Reading an antibody interface on a globin, edit by edit

The starting design is an antibody Fv, modelled against a globin domain-containing protein from Darwinula stevensoni.

Target: MCPKMKIKLPLCILRKNPKEKQGKKDFALSPPSSAPAPLDPRLPLTLRQRISIMKSWEGISCDLMPIGISMLVKLFEDHCDLLNLFEKFQRLEVQDEQAKRMELKDHARIAITTLDNGIKSLDDLDVYFQHLHTVGETHTRIPGFEKENFHKIKGPFLRAVRETLQERYTPNIEAIYRVTIDFLIETLIDGYENGLKRQQDDFSSSGDFTEAF

Starting design: VH: DVQLQESGPSLVKPSQTLSLTCSVTGDSISSSEWSWIRKFPGNRLEYMGYVESDGYTVYNPSLKSRISITRDTSKNQYYLDLNSVTTEDTATYYCANENYRYWGQGTLVTVSA VL: DIVLTQSPATLSVTPGNSVSLSCRASQSDVVAVHWYQQKSHESPRLLIKFNSMRSSGIPSRFSGSGSGTDFTLSINSVETEDFGMYFCQQYVGIIRTFGGGTKLEIK

Modelled complex:
């Protein structure tokens, strides 16, 4: 039976921009309706979809910590066995409440920062793949971690985004976030699997500094 | 390891409701989304819909007036109800997880008078 | 109303030869597909994600690519266990669509 984590999450105040339309500037990419520069064929989004998610995410990413905490709490409510993978939480289970709260916040920061960097690099897939493959690979050294654990973040992420966007979480935006989180997760898994293959090929040890997702 | 198993009747009469259960072991259905897919005679696959961890559902528009996907998280099961079936609903029905890595073995449902 | 058209419907090949299976999307907002293999009396098996990302445990003889609305699954040096049905699936919207399938059979 999973213990219920007792973390009060402040409401995320969505950044309000009263006149984002009339767009003279402010957002990086406003493509013309004529023949724009080709998209990277590895990207599973149209140009319009990439613009939509990067604009939507800008409104969220001005304050990442409430979303990161919300996501991690939802993850642990859904999967308390993953809480046990936090050796620090289990060691700190017998410690004071403030130490446990600090470890949760640190972990939420790392997780949401990984996703934030992934989304913000959708316009440069070489950077995107390098970053996410590296993060995925570092998880190969976590005892008890399995590649299926990456998939468990999808539900918590989508619920946190929905709660933040509220009325702006339209069916179109939902579809774009679903494809995007799936792409992020599958890229993390690719990095993880490539890391396992390198360990088997190399025979030798490597430095093991990883942060659990 | 995650395992999915479909169960339910193999024969349903026209105009009735086809009701199937997917039992999931090795993972909690409250942490991801879970789908129903069917394969017709002639090997055509049709995506039917899915249910999310919080119960939100998305249905194929061609089925939306007839389909209902629900779940029971205490039993770790999710369900398909397809109303007003015809012989054209005869198919092998699969449950699958959101990334389609894990599929059930499939259950053949024949709709016949 | 997205349609994925797979061709050919049936492809006969001698083991050891290479093949390419085609999937064409009816709409330009489909930029990615997944590929599945289904052998007789088995459940579908995911081969390729997002055009070109091989799923876990899939042999390197399977590869995928996409250009515009045209997507391709390639199998280099077909082996006898490769015979069966192959489906593409679009995953860009909340509405998911499968292609009609290509049957790969021994020549």

Binder residues carry H: (heavy chain) or L: (light chain), and target residues have no prefix. Numbering is sequential along each chain. All structures and outcomes here are computed, and none has been checked by experiment.

The heavy chain sets acidic side chains against Lys152, Lys154, Arg162 and Arg178. The light chain lies across a loop at Pro44 and Leu45 and a helix running from Asp182 to Asp190. This design is the first running best.

What is the expected effect of H:p.Ser31Gly + L:p.Ser28Ala + L:p.Phe50Pro + L:p.Gly93Ala on binding? It is expected to diminish sharply, and the variant cannot be placed reliably. H:Ser31 had hydrogen-bonded to His79, and L:Phe50 had rested on Pro44, Asp182, Phe183 and Glu186. The other two positions only grazed the target. Losing the aromatic ring is a plausible cause, though no edit is isolated.

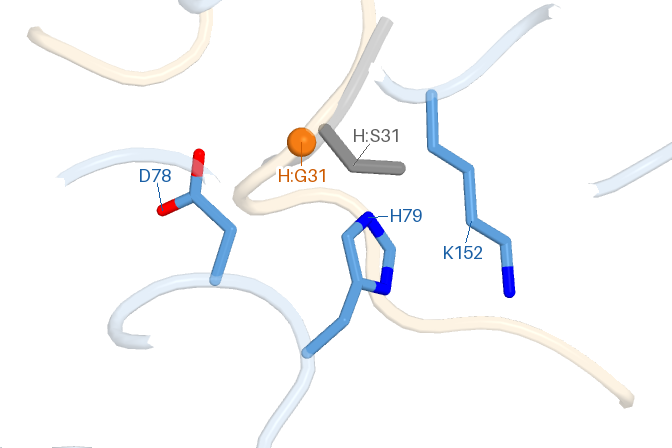
H:p.Ser31Gly near Asp78, His79 and Lys152, with the old side chain gray, the new one orange and target residues blue. Each close-up shows one of several predicted models, with close polar atoms joined by dashes; the text counts only contacts that most of the models share.

Does H:p.Glu98Tyr + H:p.Tyr100Phe + L:p.Asp29Val + L:p.Val31Ala make the association less stable? No, it is predicted to become more stable, and this variant becomes the running best. H:Tyr98 lies against His151, giving up the glutamate's salt bridge to Lys154 but also its likely repulsion from Asp182. L:Ala31 touches Arg42 and Pro44, while neighboring L:Val30 settles onto Pro44, Leu45 and Thr46. H:Phe100 and L:Val29 make no lasting contact. The credit belongs to the set.

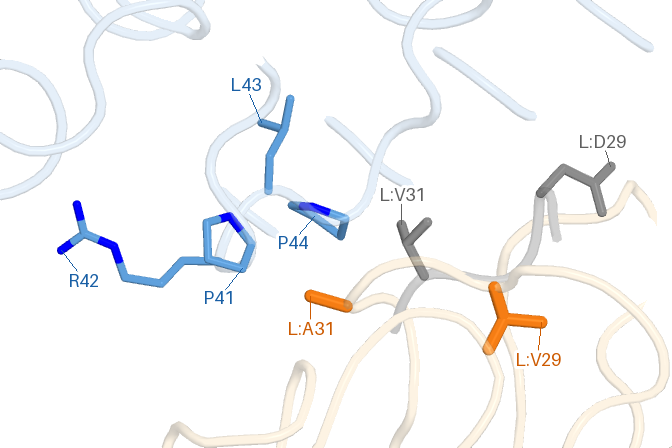
L:p.Val31Ala and L:p.Asp29Val near Pro41 to Pro44, with the old binder laid onto the new pose.

Is H:p.Glu33Asp a help, a hindrance or neither? A large hindrance, by prediction. The glutamate in CDR-H1 formed salt bridges with both Lys154 and Arg178, but aspartate keeps only Arg178. The charge is unchanged and the side chain is one carbon shorter, so reach seems to matter.

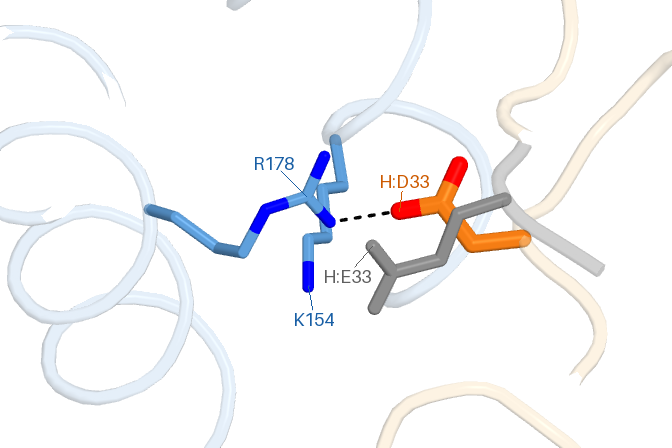
H:p.Glu33Asp with Lys154 and Arg178.

Suppose someone swapped in H:p.Ser53Ala + H:p.Val58Gln + H:p.Tyr102Ser + L:p.Phe50Met. Would that be an upgrade? No, it is a steep predicted downgrade, with no dependable model of the complex. The edits remove the H:Ser53 hydroxyl that bonded to Arg159, the H:Tyr102 ring that lay against Glu148, and the L:Phe50 ring. Any of these could contribute.

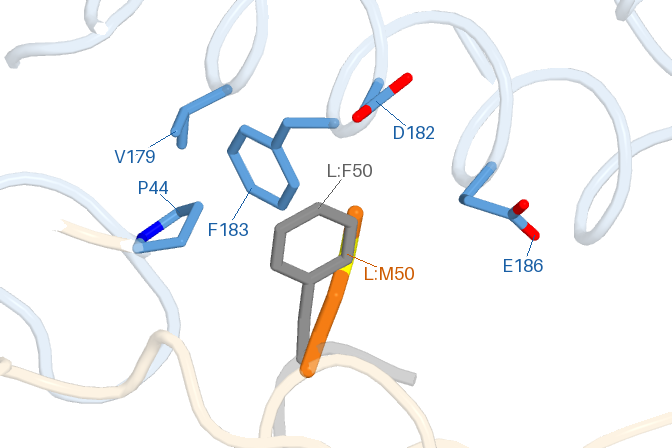
L:p.Phe50Met among Pro44, Val179, Asp182, Phe183 and Glu186.

Does H:p.Ser30Thr damage the interface? Yes, predicted binding suffers badly. Serine and threonine both merely brush Asp78 at this point. Elsewhere, L:Ala31 leaves Pro44 and L:Met53 leaves Phe183, while H:Asn99 gains a hydrogen bond to His151. The local contacts do not explain so large a drop.

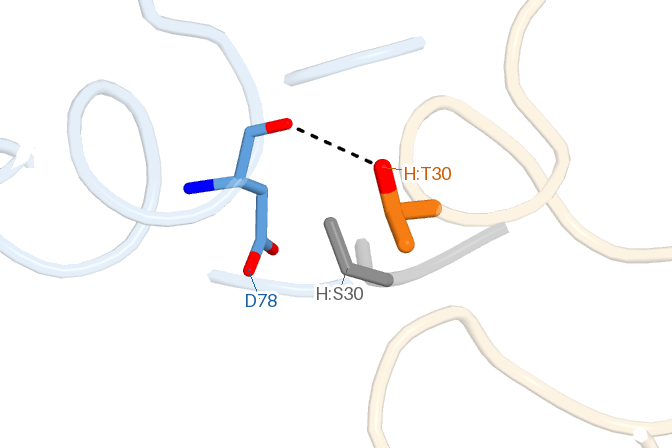
H:p.Ser30Thr beside Asp78.

What should we expect from H:p.Glu52Asp + H:p.Tyr56Phe + L:p.Val30Leu + L:p.Phe50Trp? Much weaker predicted binding, with the binder's position left uncertain. H:Glu52 had paired with Arg162 and Arg178, and H:Tyr56 had leaned on Arg162 and Glu174. The shorter acid may fall short, or the larger light-chain residues may crowd the Pro44 loop.

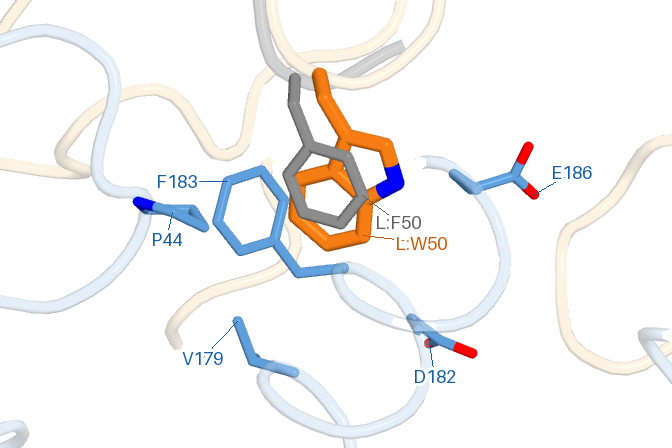
L:p.Phe50Trp near Pro44, Phe183 and Glu186, with the variant laid onto the earlier design's pose.

Is the complex less stable with H:p.Asp54Ala + L:p.Phe50Leu + L:p.Ser56Tyr + L:p.Val92Ile? Yes, it is computed to be far less stable. H:Ala54 cannot keep the salt bridge to Arg162, L:Leu50 no longer reaches Asp182, and L:Tyr56 loses contact with Lys147. L:Tyr91 also lets go of Asp182. New contacts from L:Ile92 to Leu45 and Gln49 apparently do not compensate.

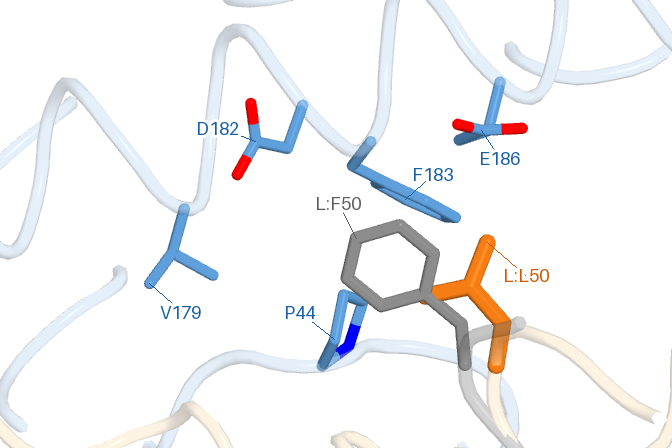
L:p.Phe50Leu among Pro44, Val179, Asp182, Phe183 and Glu186.

What is the verdict on L:p.Val30Gly? It is a predicted help, and the variant takes over as the running best. Valine in CDR-L1 pressed on Pro44, Leu45 and Thr46, whereas glycine only skims the loop. Framework residue L:Ser67 now meets Pro41, and H:Glu52 is no longer close to the like-charged Glu174. Less bulk or a more flexible backbone may let the chains seat better.

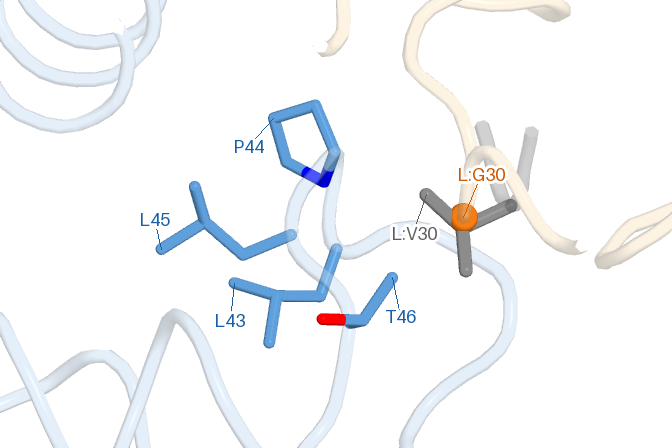
L:p.Val30Gly beside Leu43, Pro44, Leu45 and Thr46.

Would L:p.Ala32Trp be an upgrade? No, it is modelled as a severe downgrade, and no trustworthy placement emerges. Alanine's methyl group sat directly against Pro44, which probably leaves no room for an indole ring.

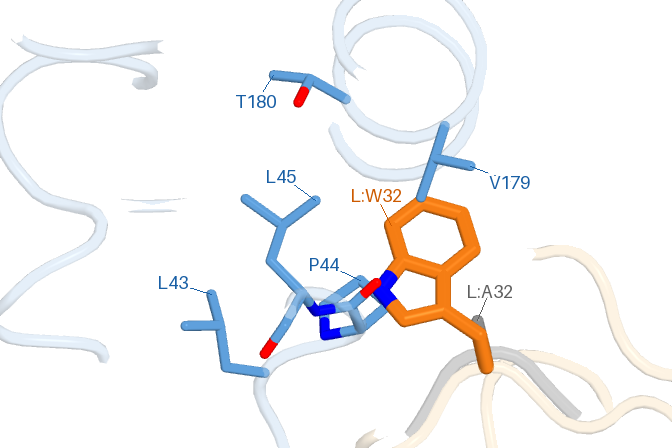
L:p.Ala32Trp near Pro44, Leu45 and Val179, with the variant laid onto the earlier design's pose.

Does H:p.Tyr50Arg + H:p.Glu52Trp + L:p.Ala31Ser + L:p.Ile94Leu harm the interface? Yes, binding is expected to suffer greatly. H:Arg50 pairs with Glu174, but puts a positive charge beside Arg178, to which the tyrosine had hydrogen-bonded. H:Trp52 trades a salt bridge with Arg178 for contact with Leu158. L:Ser31 adds hydrogen bonds to the loop's backbone, and L:Leu94 shifts from Glu174 and Ala175 to Pro171. Poorer charge matching around Arg178 is a reasonable suspect.

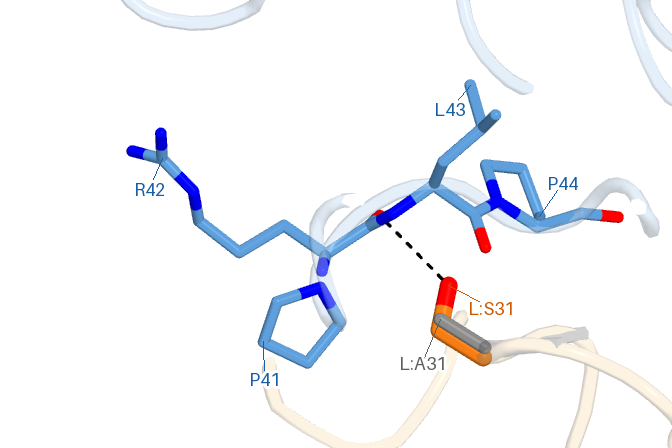
L:p.Ala31Ser beside Pro41, Arg42, Leu43 and Pro44.

What effect is L:p.Ser52Thr expected to have? Essentially none on predicted binding, so the running best stands. Neither residue holds a contact with the target, which probably explains why the extra methyl group is tolerated.

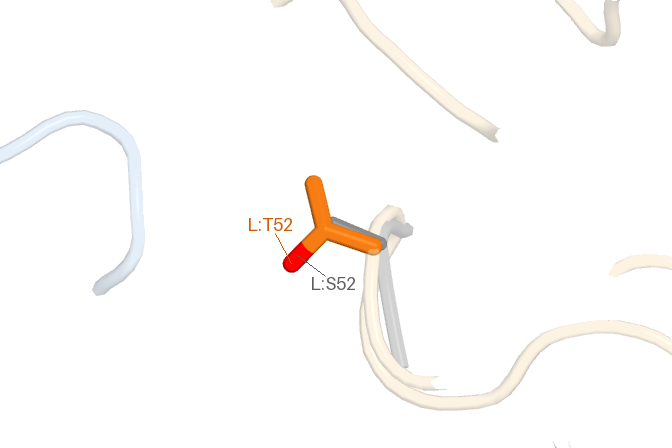
L:p.Ser52Thr, with no target residue close enough to be drawn.

Does H:p.Ser30Ala + H:p.Asn99Val + L:p.Ser28Lys + L:p.Ala31Tyr destabilize the association? Yes, and by a wide predicted margin. H:Val99 puts a nonpolar group against Asp182 and Glu186, where asparagine had hydrogen-bonded to Glu186. L:Tyr31 spreads over Pro41, Leu43 and Pro44 but loses alanine's backbone hydrogen bond with Leu43. H:Ala30 still touches Asp78, and L:Lys28 finds no partner. The lost hydrogen bonds may outweigh the added packing.

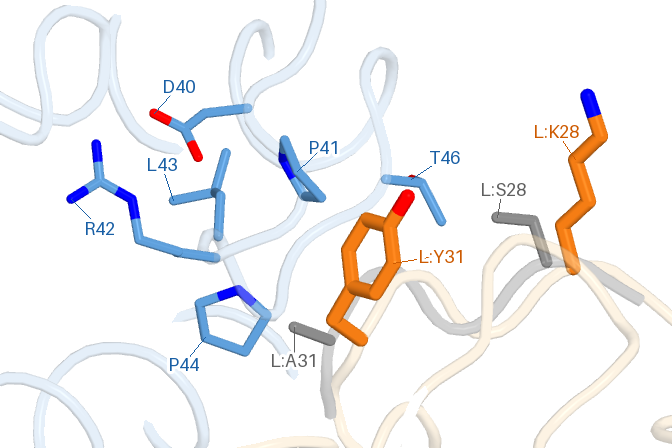
L:p.Ala31Tyr and L:p.Ser28Lys near Asp40 to Pro44 and Thr46.

Does H:p.Ser30Thr + H:p.Ser32Thr + L:p.Arg54Leu + L:p.Tyr91Ser help or hinder? Neither, according to the prediction, and the edits are not kept. L:Ser91 loses tyrosine's hydrogen bonds to Lys154 and Asp182, and L:Leu54 gives up a faint touch on Asp190. Meanwhile H:Thr30 bonds to the Asp78 backbone, H:Thr32 meets His151, and H:Asn99 switches from Glu186 to Lys154. Gains may offset losses. The earlier penalty for H:Thr30 thus seems to depend on context.

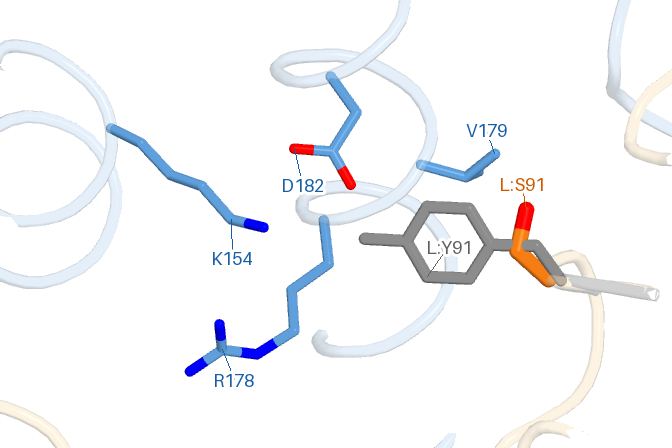
L:p.Tyr91Ser among Lys154, Arg178, Val179 and Asp182.

Would swapping in H:p.Asp27Ser + H:p.Tyr50Ile + L:p.Ala31Trp + L:p.Phe50Val be an upgrade? No, it is a major computed downgrade, and the docking is unreliable. The edits remove the charge that paired with Lys152 and the hydroxyl that bonded to Glu174 and Arg178. They also add bulk beside Arg42 and shrink the side chain facing Phe183. Their separate effects cannot be told apart.

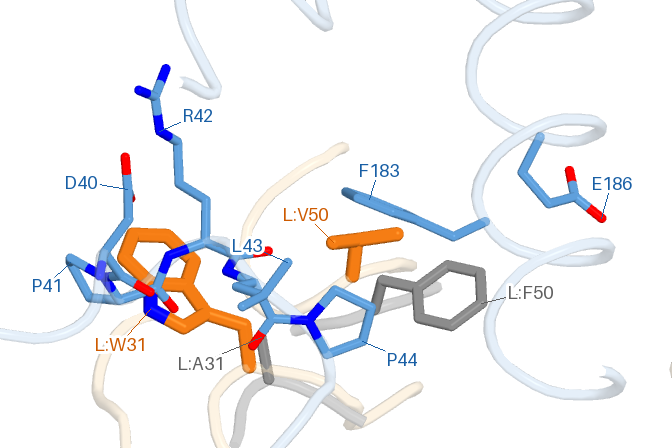
L:p.Ala31Trp and L:p.Phe50Val near Arg42, Pro44, Phe183 and Glu186, with the variant laid onto the earlier design's pose.

Does L:p.Phe50Leu damage the interface on its own? Yes, predicted binding falls steeply, and the model cannot settle on an arrangement. Phenylalanine in CDR-L2 spanned the Pro44 loop and the helix bearing Asp182, Phe183 and Glu186. Leucine is also hydrophobic, so the ring's size and flat shape appear to be what counts. This fits the poor showing of every variant that changed this position.

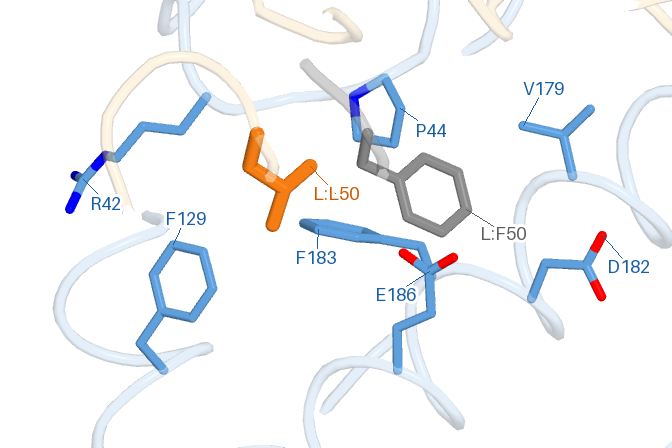
L:p.Phe50Leu among Arg42, Pro44, Asp182, Phe183 and Glu186.

The overall best carries H:p.Glu98Tyr + H:p.Tyr100Phe + L:p.Asp29Val + L:p.Val30Gly + L:p.Val31Ala. It is predicted to bind far better than the start, with a confidently modelled interface.

Final design: VH: DVQLQESGPSLVKPSQTLSLTCSVTGDSISSSEWSWIRKFPGNRLEYMGYVESDGYTVYNPSLKSRISITRDTSKNQYYLDLNSVTTEDTATYYCANYNFRYWGQGTLVTVSA VL: DIVLTQSPATLSVTPGNSVSLSCRASQSVGAAVHWYQQKSHESPRLLIKFNSMRSSGIPSRFSGSGSGTDFTLSINSVETEDFGMYFCQQYVGIIRTFGGGTKLEIK

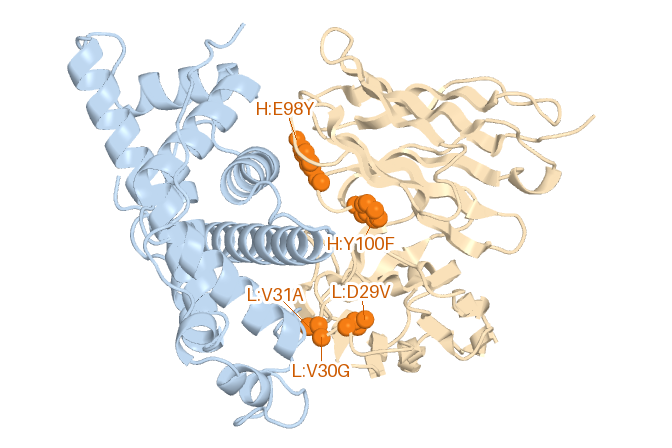
The whole final complex, with the target pale blue, the binder pale orange and side chains that differ from the start as orange spheres.

Against this target, the predictions favor phenylalanine at L:50, between Pro44 and Phe183, and glutamate at H:33, long enough to reach both Lys154 and Arg178. Along the Pro44 loop they favor small residues: glycine at L:30, alanine at L:32 and, less certainly, alanine at L:31.

Other preferences rest on combined edits or modelled contacts alone. Acids at H:27, H:52 and H:54 meet Lys152, Arg178 and Arg162, while L:Lys49 meets Glu186 and Asp190. Tyrosines at H:50, H:56, H:98 and H:102 cover the helical surface, and H:Asn99 offers a polar partner to Glu186.

The predictions argue against shortening H:Glu33, replacing L:Phe50 or adding bulk against the Pro44 loop, and more tentatively against a positive charge beside Arg178. Extra contacts alone are a poor guide, since removing a side chain from that loop's edge improves the modelled binding.